The target is a SiaC family regulatory phosphoprotein domain-containing protein from Persicobacteraceae.

Target sequence: MNDFYLKATAKTPEVRFESESGNFLFEGRSILENSVDFYKPLNEWLDSFLEVPTPKIHMDVKFEYFNTSSSKCLVEILRKLEKAHMSGKTKVHVDWYYEEEDEDMLDSGEDFRQIVNFPVQLCMMDDNY

Starting nanobody, numbered sequentially along the chain: QVQLVESGGGLVQAGGSLRLSCAASRSSIRINIMGWYRQAPGKQRELVADIARRGYTDYADSVKGRFTIARDNAKNTAYLQMNSLKPEDTAVYYCNAKRSFLSPDALWGQGTQVTVSS

Folding the sequences together gives this model.
């Protein structure tokens, strides 16, 4: 199956989910009001991918910002990954990136880590200063 | 220990306006997300609008263009301006405040009745 790729915009993230490697990326801003339509094609792709997933999935989450509707969409994505992880079809690992002084993004990462049953590592970005 | 102090609400005719207010009882506490949910009789509680500390907003489709949410971070206070009210906006409106989107320690107000008569 083909990779899923969306180029970033001012209000939507870059999305890159590689079907052969199992390397997944979100990067940028997810601040559309009512994000359901934006994430729908990704969820459909992910449903197909998870029928026969790669042995491992590694997701990098590099949001600068995201809003409430996006957080709900992200929970839905992570729950699909969790189901596949818990079934033994794959092994999921998420790296959650936050800037050193961004306590809000750190708090969000801690909360996502607590609600899923696969490893989530909180990764501080402090380079460039 | 921290409580949400709600004000506003009441009875208004269709086409009218109301402004809801919600303040955290301690202004020094970091709260990322503030907003309102509403619940009409027999329906599930639904998001109306919320706003992040950095100013990014989210609105339900049914209120876009009519409702505006704003906040004053120094006071940990949010405001919901509700214009062009319709009878279907009738509900109990609950203020909500969270440190993060999925915080298990989310704060809820007691709820404020909004009734829109035709």
């Amino acid at each position: 199956m083909n990779d899923f790729y969306l180029k970033a915009t001012a209000k939507t993230p870059e999305v890159r989910f590689e079907s052969e490697s199992g390397n997944f990326l979100f990067e940028g801003r997810s601040i559309l009001e009512n994000s359901v339509d934006f994430y729908k094609p990704l969820n459909e792709w992910l449903d197909s991918f998870l029928e026969v997933p790669t042995p491992k999935i590694h997701m990098d989450v590099k949001f600068e910002y995201f809003n409430t509707s996006s957080s709900k969409c992200l929970v839905e994505i992570l729950r699909k990954l969790e189901k596949a992880h818990m079934s033994g079809k794959t092994k999921v690992h998420v790296d959650w990136y936050y800037e050193e002084e961004d306590e809000d993004m750190l708090d969000s990462g801690e909360d996502f880590r607590q609600i899923v049953n696969f490893p989530v590592q909180l990764c501080m970005m402090d380079d460039n200063y | 220990q921290v409580q949400l102090v709600e004000s506003g609400g009441g009875l208004v005719q269709a086409g009218g306006s109301l402004r809801l207010s919600c303040a955290a009882s301690r202004s020094s506490i970091r709260i990322n997300i503030m907003g309102w949910y509403r619940q009409a009789p027999g329906k599930q509680r639904e998001l109306v609008a919320d706003i992040a500390r950095r100013g990014y907003t989210d609105y339900a489709d049914s209120v876009k263009g009519r409702f505006t949410i704003a906040r004053d971070n120094a006071k940990n206070t949010a405001y919901l301006q509700m214009n062009s009210l319709k009878p279907e906006d009738t509900a109990v409106y609950y203020c909500n405040a969270k440190r993060s989107f999925l915080s298990p320690d989310a704060l809820w107000g007691q709820g404020t009745q909004v009734t829109v008569s035709s």

All structures and binding effects here are predicted by computation, not measured.

## Variant 1

Problem: What happens when the binder's CDR2 takes the mutation Arg54 to Tyr?

Solution: Predicted binding is greatly reduced. Arginine lies against target Tyr65 and forms a salt bridge with target Asp102. With tyrosine, no reliable complex is modelled, which suggests that the positive charge matters.

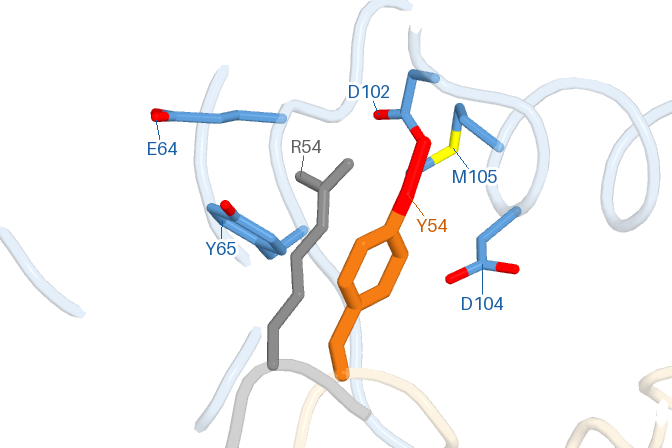
Arg54 to Tyr, with the old side chain gray, the new one orange, and target residues including Tyr65 and Asp102 blue. Here and below, any dashes link polar atoms that lie close in one sampled model; the text follows the consensus of the predictions, so the two can differ.

## Variant 2

Problem: How does Asn32 to Pro, in the binder's CDR1, fare?

Solution: It reduces predicted binding. Both residues touch target Asp104, so the contacts do not explain the loss. Proline may constrain the loop, and it lacks asparagine's hydrogen-bonding side chain.

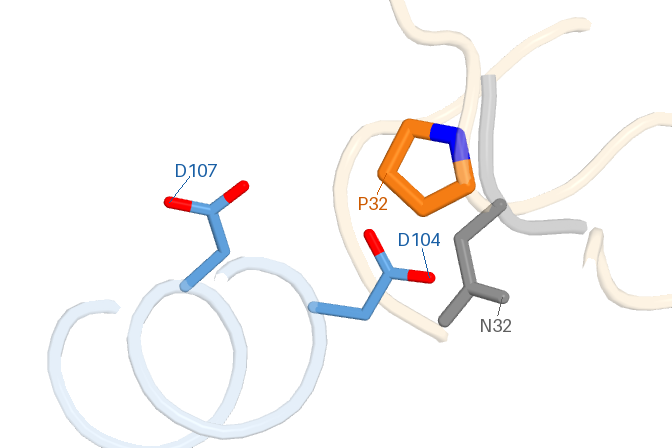
Asn32 to Pro, with target Asp104 and Asp107.

## Variant 3

Problem: What follows from Pro104 to Tyr in the binder's CDR3?

Solution: Predicted binding is sharply reduced. Proline has no consistent target contact, yet the tyrosine variant cannot be placed with confidence. The rigid proline ring may hold CDR3 in shape.

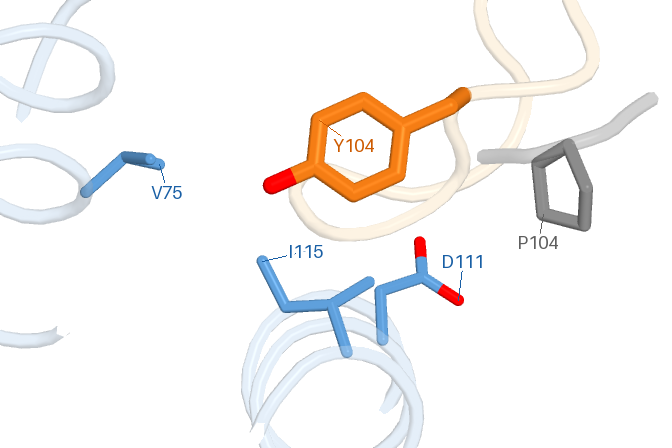
Pro104 to Tyr, overlaid on the earlier pose, with target Val75, Asp111 and Ile115.

## Variant 4

Problem: What does Phe101 to Gln do in the binder's CDR3?

Solution: Predicted binding is improved. Phenylalanine rests against target Phe66, Asn67, Thr68 and Ser71. Glutamine keeps the first three contacts and adds hydrogen bonds to target Tyr65 and Thr68, so this site seems to reward a polar group. Elsewhere, binder Tyr56 gains a hydrogen bond to target Glu64, while binder Arg30 loses its salt bridge to target Asp104. This variant becomes the running best.

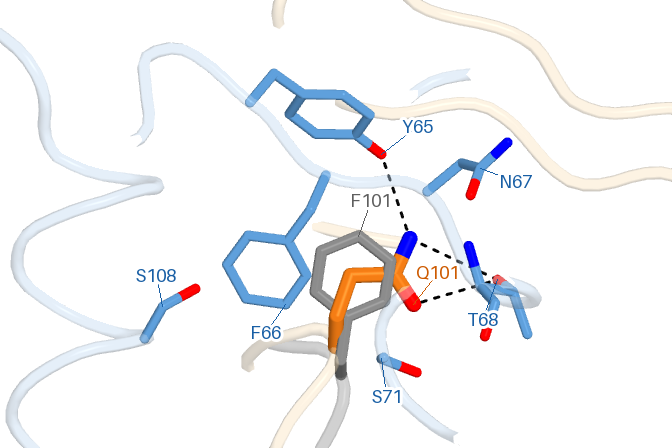
Phe101 to Gln, with target Tyr65, Phe66, Asn67 and Thr68.

## Variant 5

Problem: With Gln101 in place, what comes of binder Asn32 to His?

Solution: Predicted binding is greatly reduced. In the running best, asparagine touches target Asp104 and hydrogen-bonds to target Asp107. Histidine keeps only the Asp104 contact, and binder Arg99 loses its salt bridge to target Asp111. The larger ring may unsettle the fit along this acidic stretch.

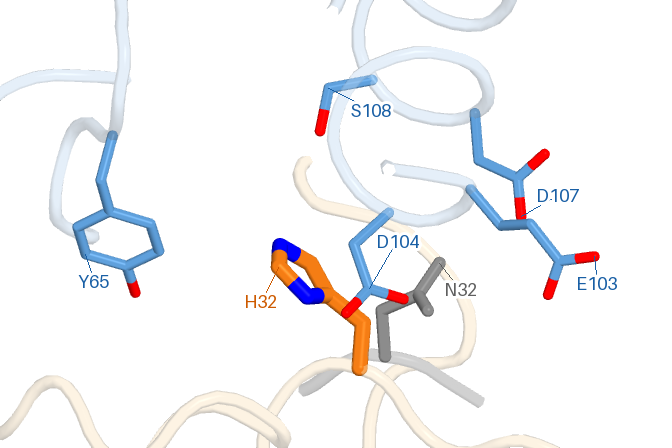
Asn32 to His, with target Asp104 and Asp107.

## Variant 6

Problem: How does the binder respond to Leu102 to Ser in CDR3?

Solution: Its predicted binding is strongly reduced. Leucine nestles against target Phe66, Trp96 and Phe112, whereas serine yields no dependable pose. A small polar residue probably cannot cover this aromatic patch.

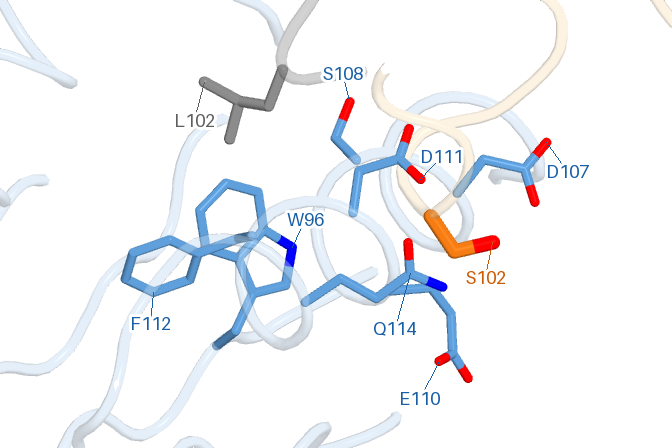
Leu102 to Ser, overlaid on the earlier pose, with target Trp96 and Phe112.

## Variant 7

Problem: What about Leu102 to Phe at the same binder position?

Solution: Predicted binding is essentially unchanged. Phenylalanine keeps leucine's three aromatic partners and also reaches target Val75, Ser108, Asp111 and Ile115, while binder Pro104 loses touch with that isoleucine. Either hydrophobic residue seems sufficient, and leucine stays.

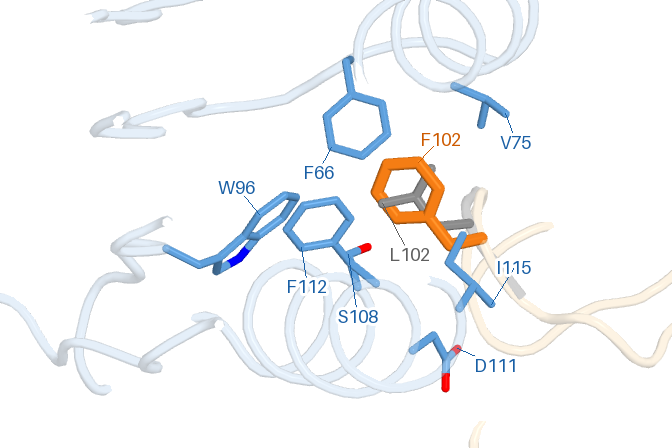
Leu102 to Phe, with target Phe66, Trp96, Phe112 and Ile115.

## Variant 8

Problem: What is the effect of Arg30 to Gln in the binder's CDR1?

Solution: The mutation reduces predicted binding. Arginine forms salt bridges with target Glu103 and Asp107, but glutamine only touches and hydrogen-bonds to Glu103. A neutral amide appears to be a poor substitute for a charge that serves two acids.

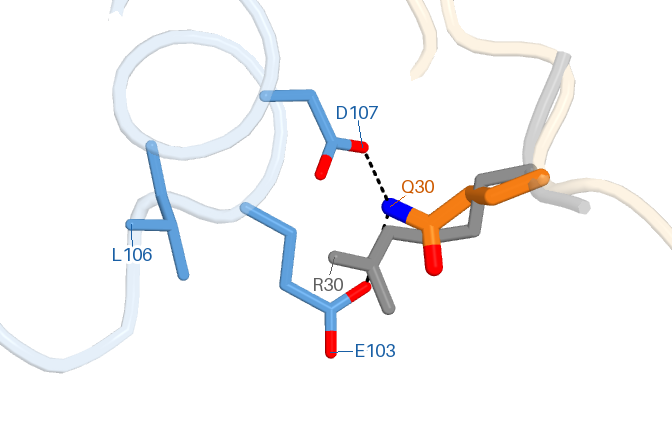
Arg30 to Gln, with target Glu103 and Asp107.

## Variant 9

Problem: How does binder Gln101 to His compare with the running best?

Solution: Predicted binding is about unchanged. Histidine preserves the hydrogen bonds to target Tyr65 and Thr68, which may be why it substitutes well. Its added contacts, including a hydrogen bond to the target's Phe66 backbone, bring no clear benefit, so glutamine stays.

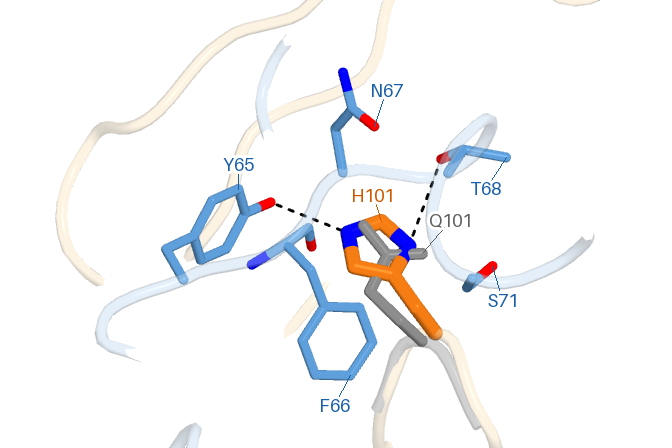
Gln101 to His, with target Tyr65, Phe66 and Thr68.

## Variant 10

Problem: What results from binder Arg54 to Lys?

Solution: This mutation improves predicted binding. Like arginine, lysine hydrogen-bonds to the target's Glu64 backbone and pairs with target Asp102, but it also fits closely against target Asp102 and Asp104. Its slimmer tip may seat the charge better. Lys54 joins Gln101 in the running best.

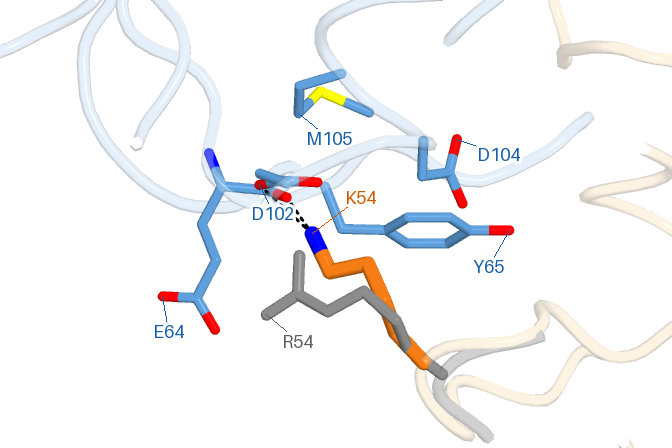
Arg54 to Lys, with target Glu64, Asp102 and Asp104.

## Variant 11

Problem: How does Asp58 to Glu, in the binder's CDR2, turn out?

Solution: Predicted binding is improved. In the running best, aspartate only grazes target Asn67 and Thr68. Glutamate settles against both, hydrogen-bonding to the backbone of target Thr68 and Ser69 and to the Ser69 side chain. The extra methylene probably supplies the reach. Glu58 is carried forward.

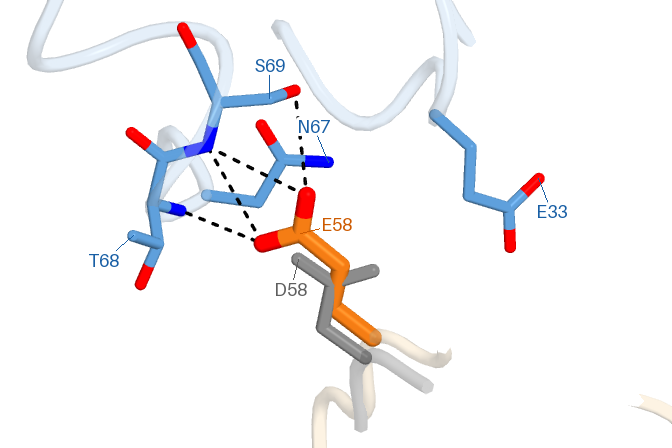
Asp58 to Glu, with target Asn67, Thr68 and Ser69.

## Variant 12

Problem: What does Tyr59 to Glu do in the binder's CDR2?

Solution: It leaves predicted binding roughly unchanged. Tyrosine hardly meets target Glu33, and glutamate puts a like charge near it. Any repulsion seems minor at this fringe of the interface. Tyrosine stays.

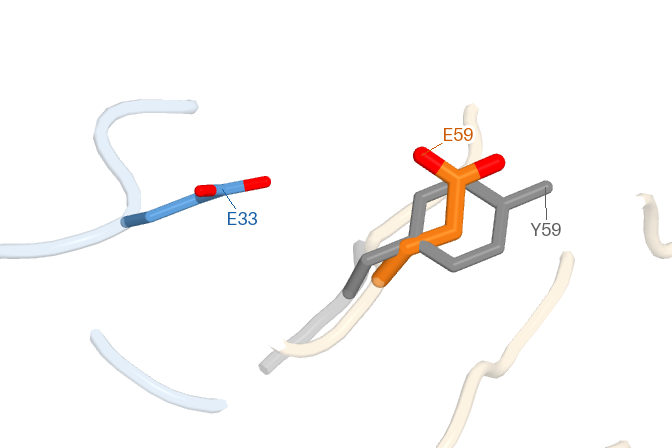
Tyr59 to Glu, with target Glu33.

## Variant 13

Problem: What happens with Asp50 to Tyr in the binder's CDR2?

Solution: Predicted binding is reduced. Aspartate hydrogen-bonds to target Thr68; tyrosine does too, adding packing and a bond to its backbone. However, binder Leu47 loses its contact with that threonine, binder Glu58 loses its bond to the same backbone, and binder Ile33 parts from target Tyr65. The bulky ring may displace its neighbours.

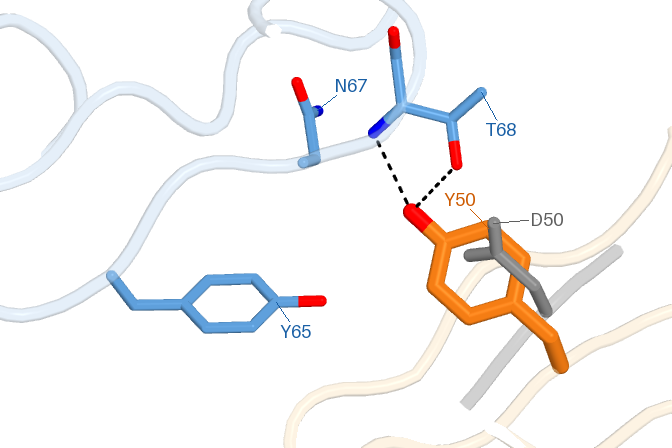
Asp50 to Tyr, with target Tyr65, Asn67 and Thr68.

## Variant 14

Problem: How does binder Tyr59 to Phe fare?

Solution: Predicted binding is effectively unchanged. Either ring only brushes target Glu33, so the hydroxyl appears to contribute little. The running best keeps tyrosine.

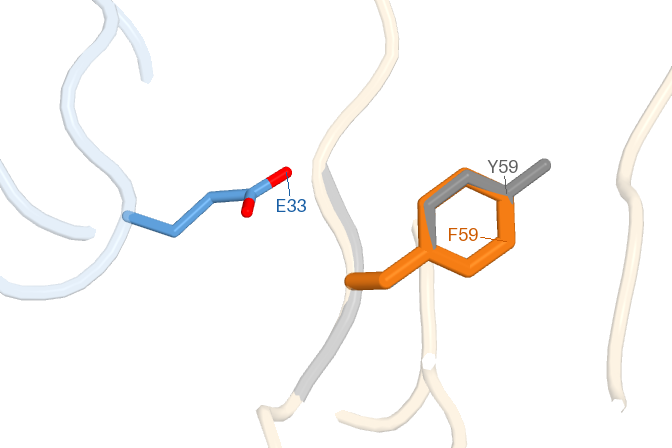
Tyr59 to Phe, with target Glu33.

## Variant 15

Problem: What follows from binder Arg30 to Tyr?

Solution: The result is reduced predicted binding. Tyrosine still touches target Glu103 and adds hydrogen bonds to target Asp104, but the salt bridges to target Glu103 and Asp107 disappear. Binder Arg53 also loses its bridge to Glu103. As with glutamine, neutral hydrogen bonds seem unable to replace the charge.

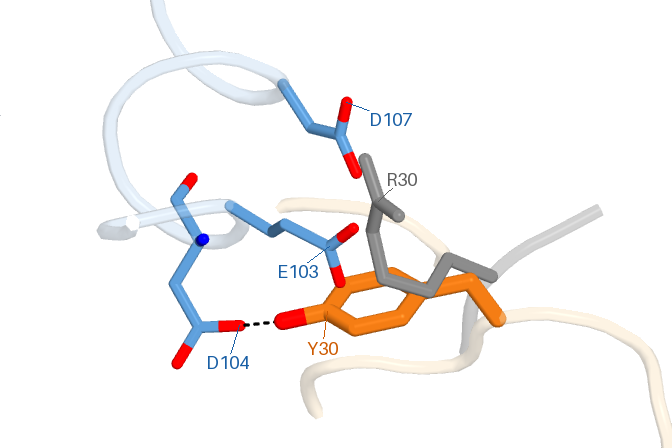
Arg30 to Tyr, with target Glu103, Asp104 and Asp107.

## Variant 16

Problem: With Lys54 and Glu58 in the binder, what does the reversal Gln101 to Phe do?

Solution: It reduces predicted binding. Phenylalanine covers target Tyr65 through Thr68 and Ser71 but gives up both of glutamine's hydrogen bonds. Among other shifts, binder Leu102 gains contacts and binder Asn32 loses its bond to target Asp107. This again suggests a preference for hydrogen bonding at position 101.

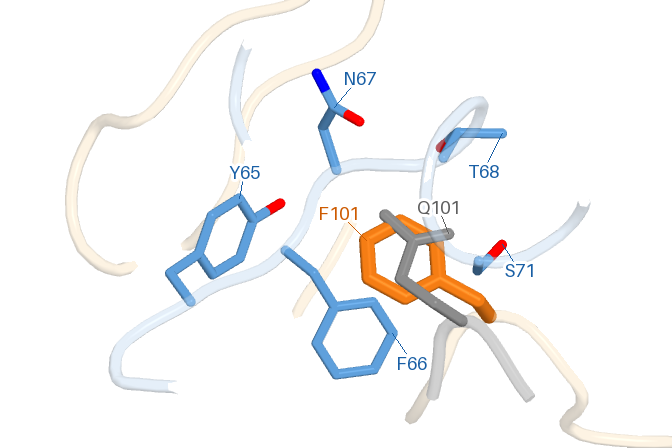
Gln101 to Phe, with target Tyr65, Thr68 and Ser71.

## Variant 17

Problem: What is the effect of Tyr56 to Val in the binder's CDR2?

Solution: Predicted binding is reduced. Tyrosine spans target Arg29, Ile31, Glu64 and Tyr65 and hydrogen-bonds to Glu64. Valine retains only the Tyr65 contact, probably because it is too short to cover this surface and has no hydroxyl.

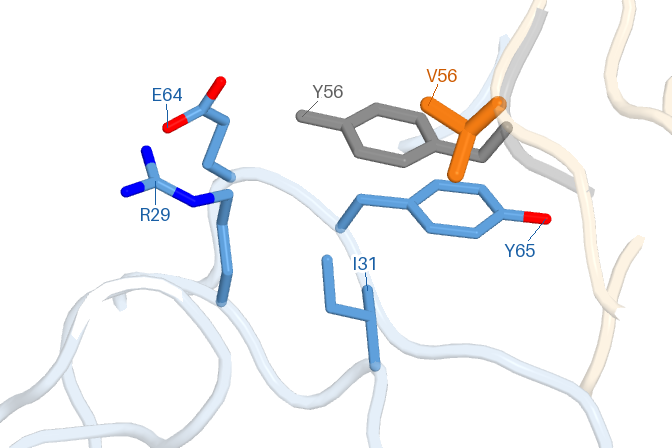
Tyr56 to Val, with target Arg29, Ile31, Glu64 and Tyr65.

## What the predictions favor

The best design overall carries Arg54 to Lys, Asp58 to Glu and Phe101 to Gln, and its predicted binding is greatly improved over the start.

Final nanobody: QVQLVESGGGLVQAGGSLRLSCAASRSSIRINIMGWYRQAPGKQRELVADIARKGYTEYADSVKGRFTIARDNAKNTAYLQMNSLKPEDTAVYYCNAKRSQLSPDALWGQGTQVTVSS

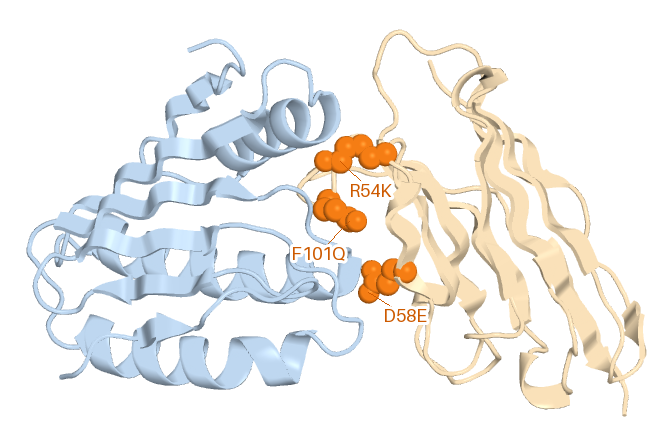
The final complex, with the target pale blue, the binder pale orange and the mutated side chains as orange spheres.

The predictions favor positive charge facing the target's acidic stretch: binder Arg30 against target Glu103 and Asp107, and binder Lys54, ahead of arginine, against target Asp102. Beside them, binder Asn32 does better than proline or histidine.

Along target Glu64 to Ser69, they favor hydrogen-bonding side chains of suitable reach: binder Asp50, Tyr56, Glu58, and glutamine or histidine at 101. The target's Phe66, Trp96 and Phe112 suit a hydrophobic leucine or phenylalanine at binder position 102. Binder position 59 tolerates both replacements tried.

In the binder, the predictions argue against removing the charge at 30 or 54, adding bulk at 50, shortening 56, placing a small polar residue at 102, or exchanging Pro104 for tyrosine. Extra contacts alone do not ensure better predicted binding, especially when they cost an existing salt bridge or hydrogen bond.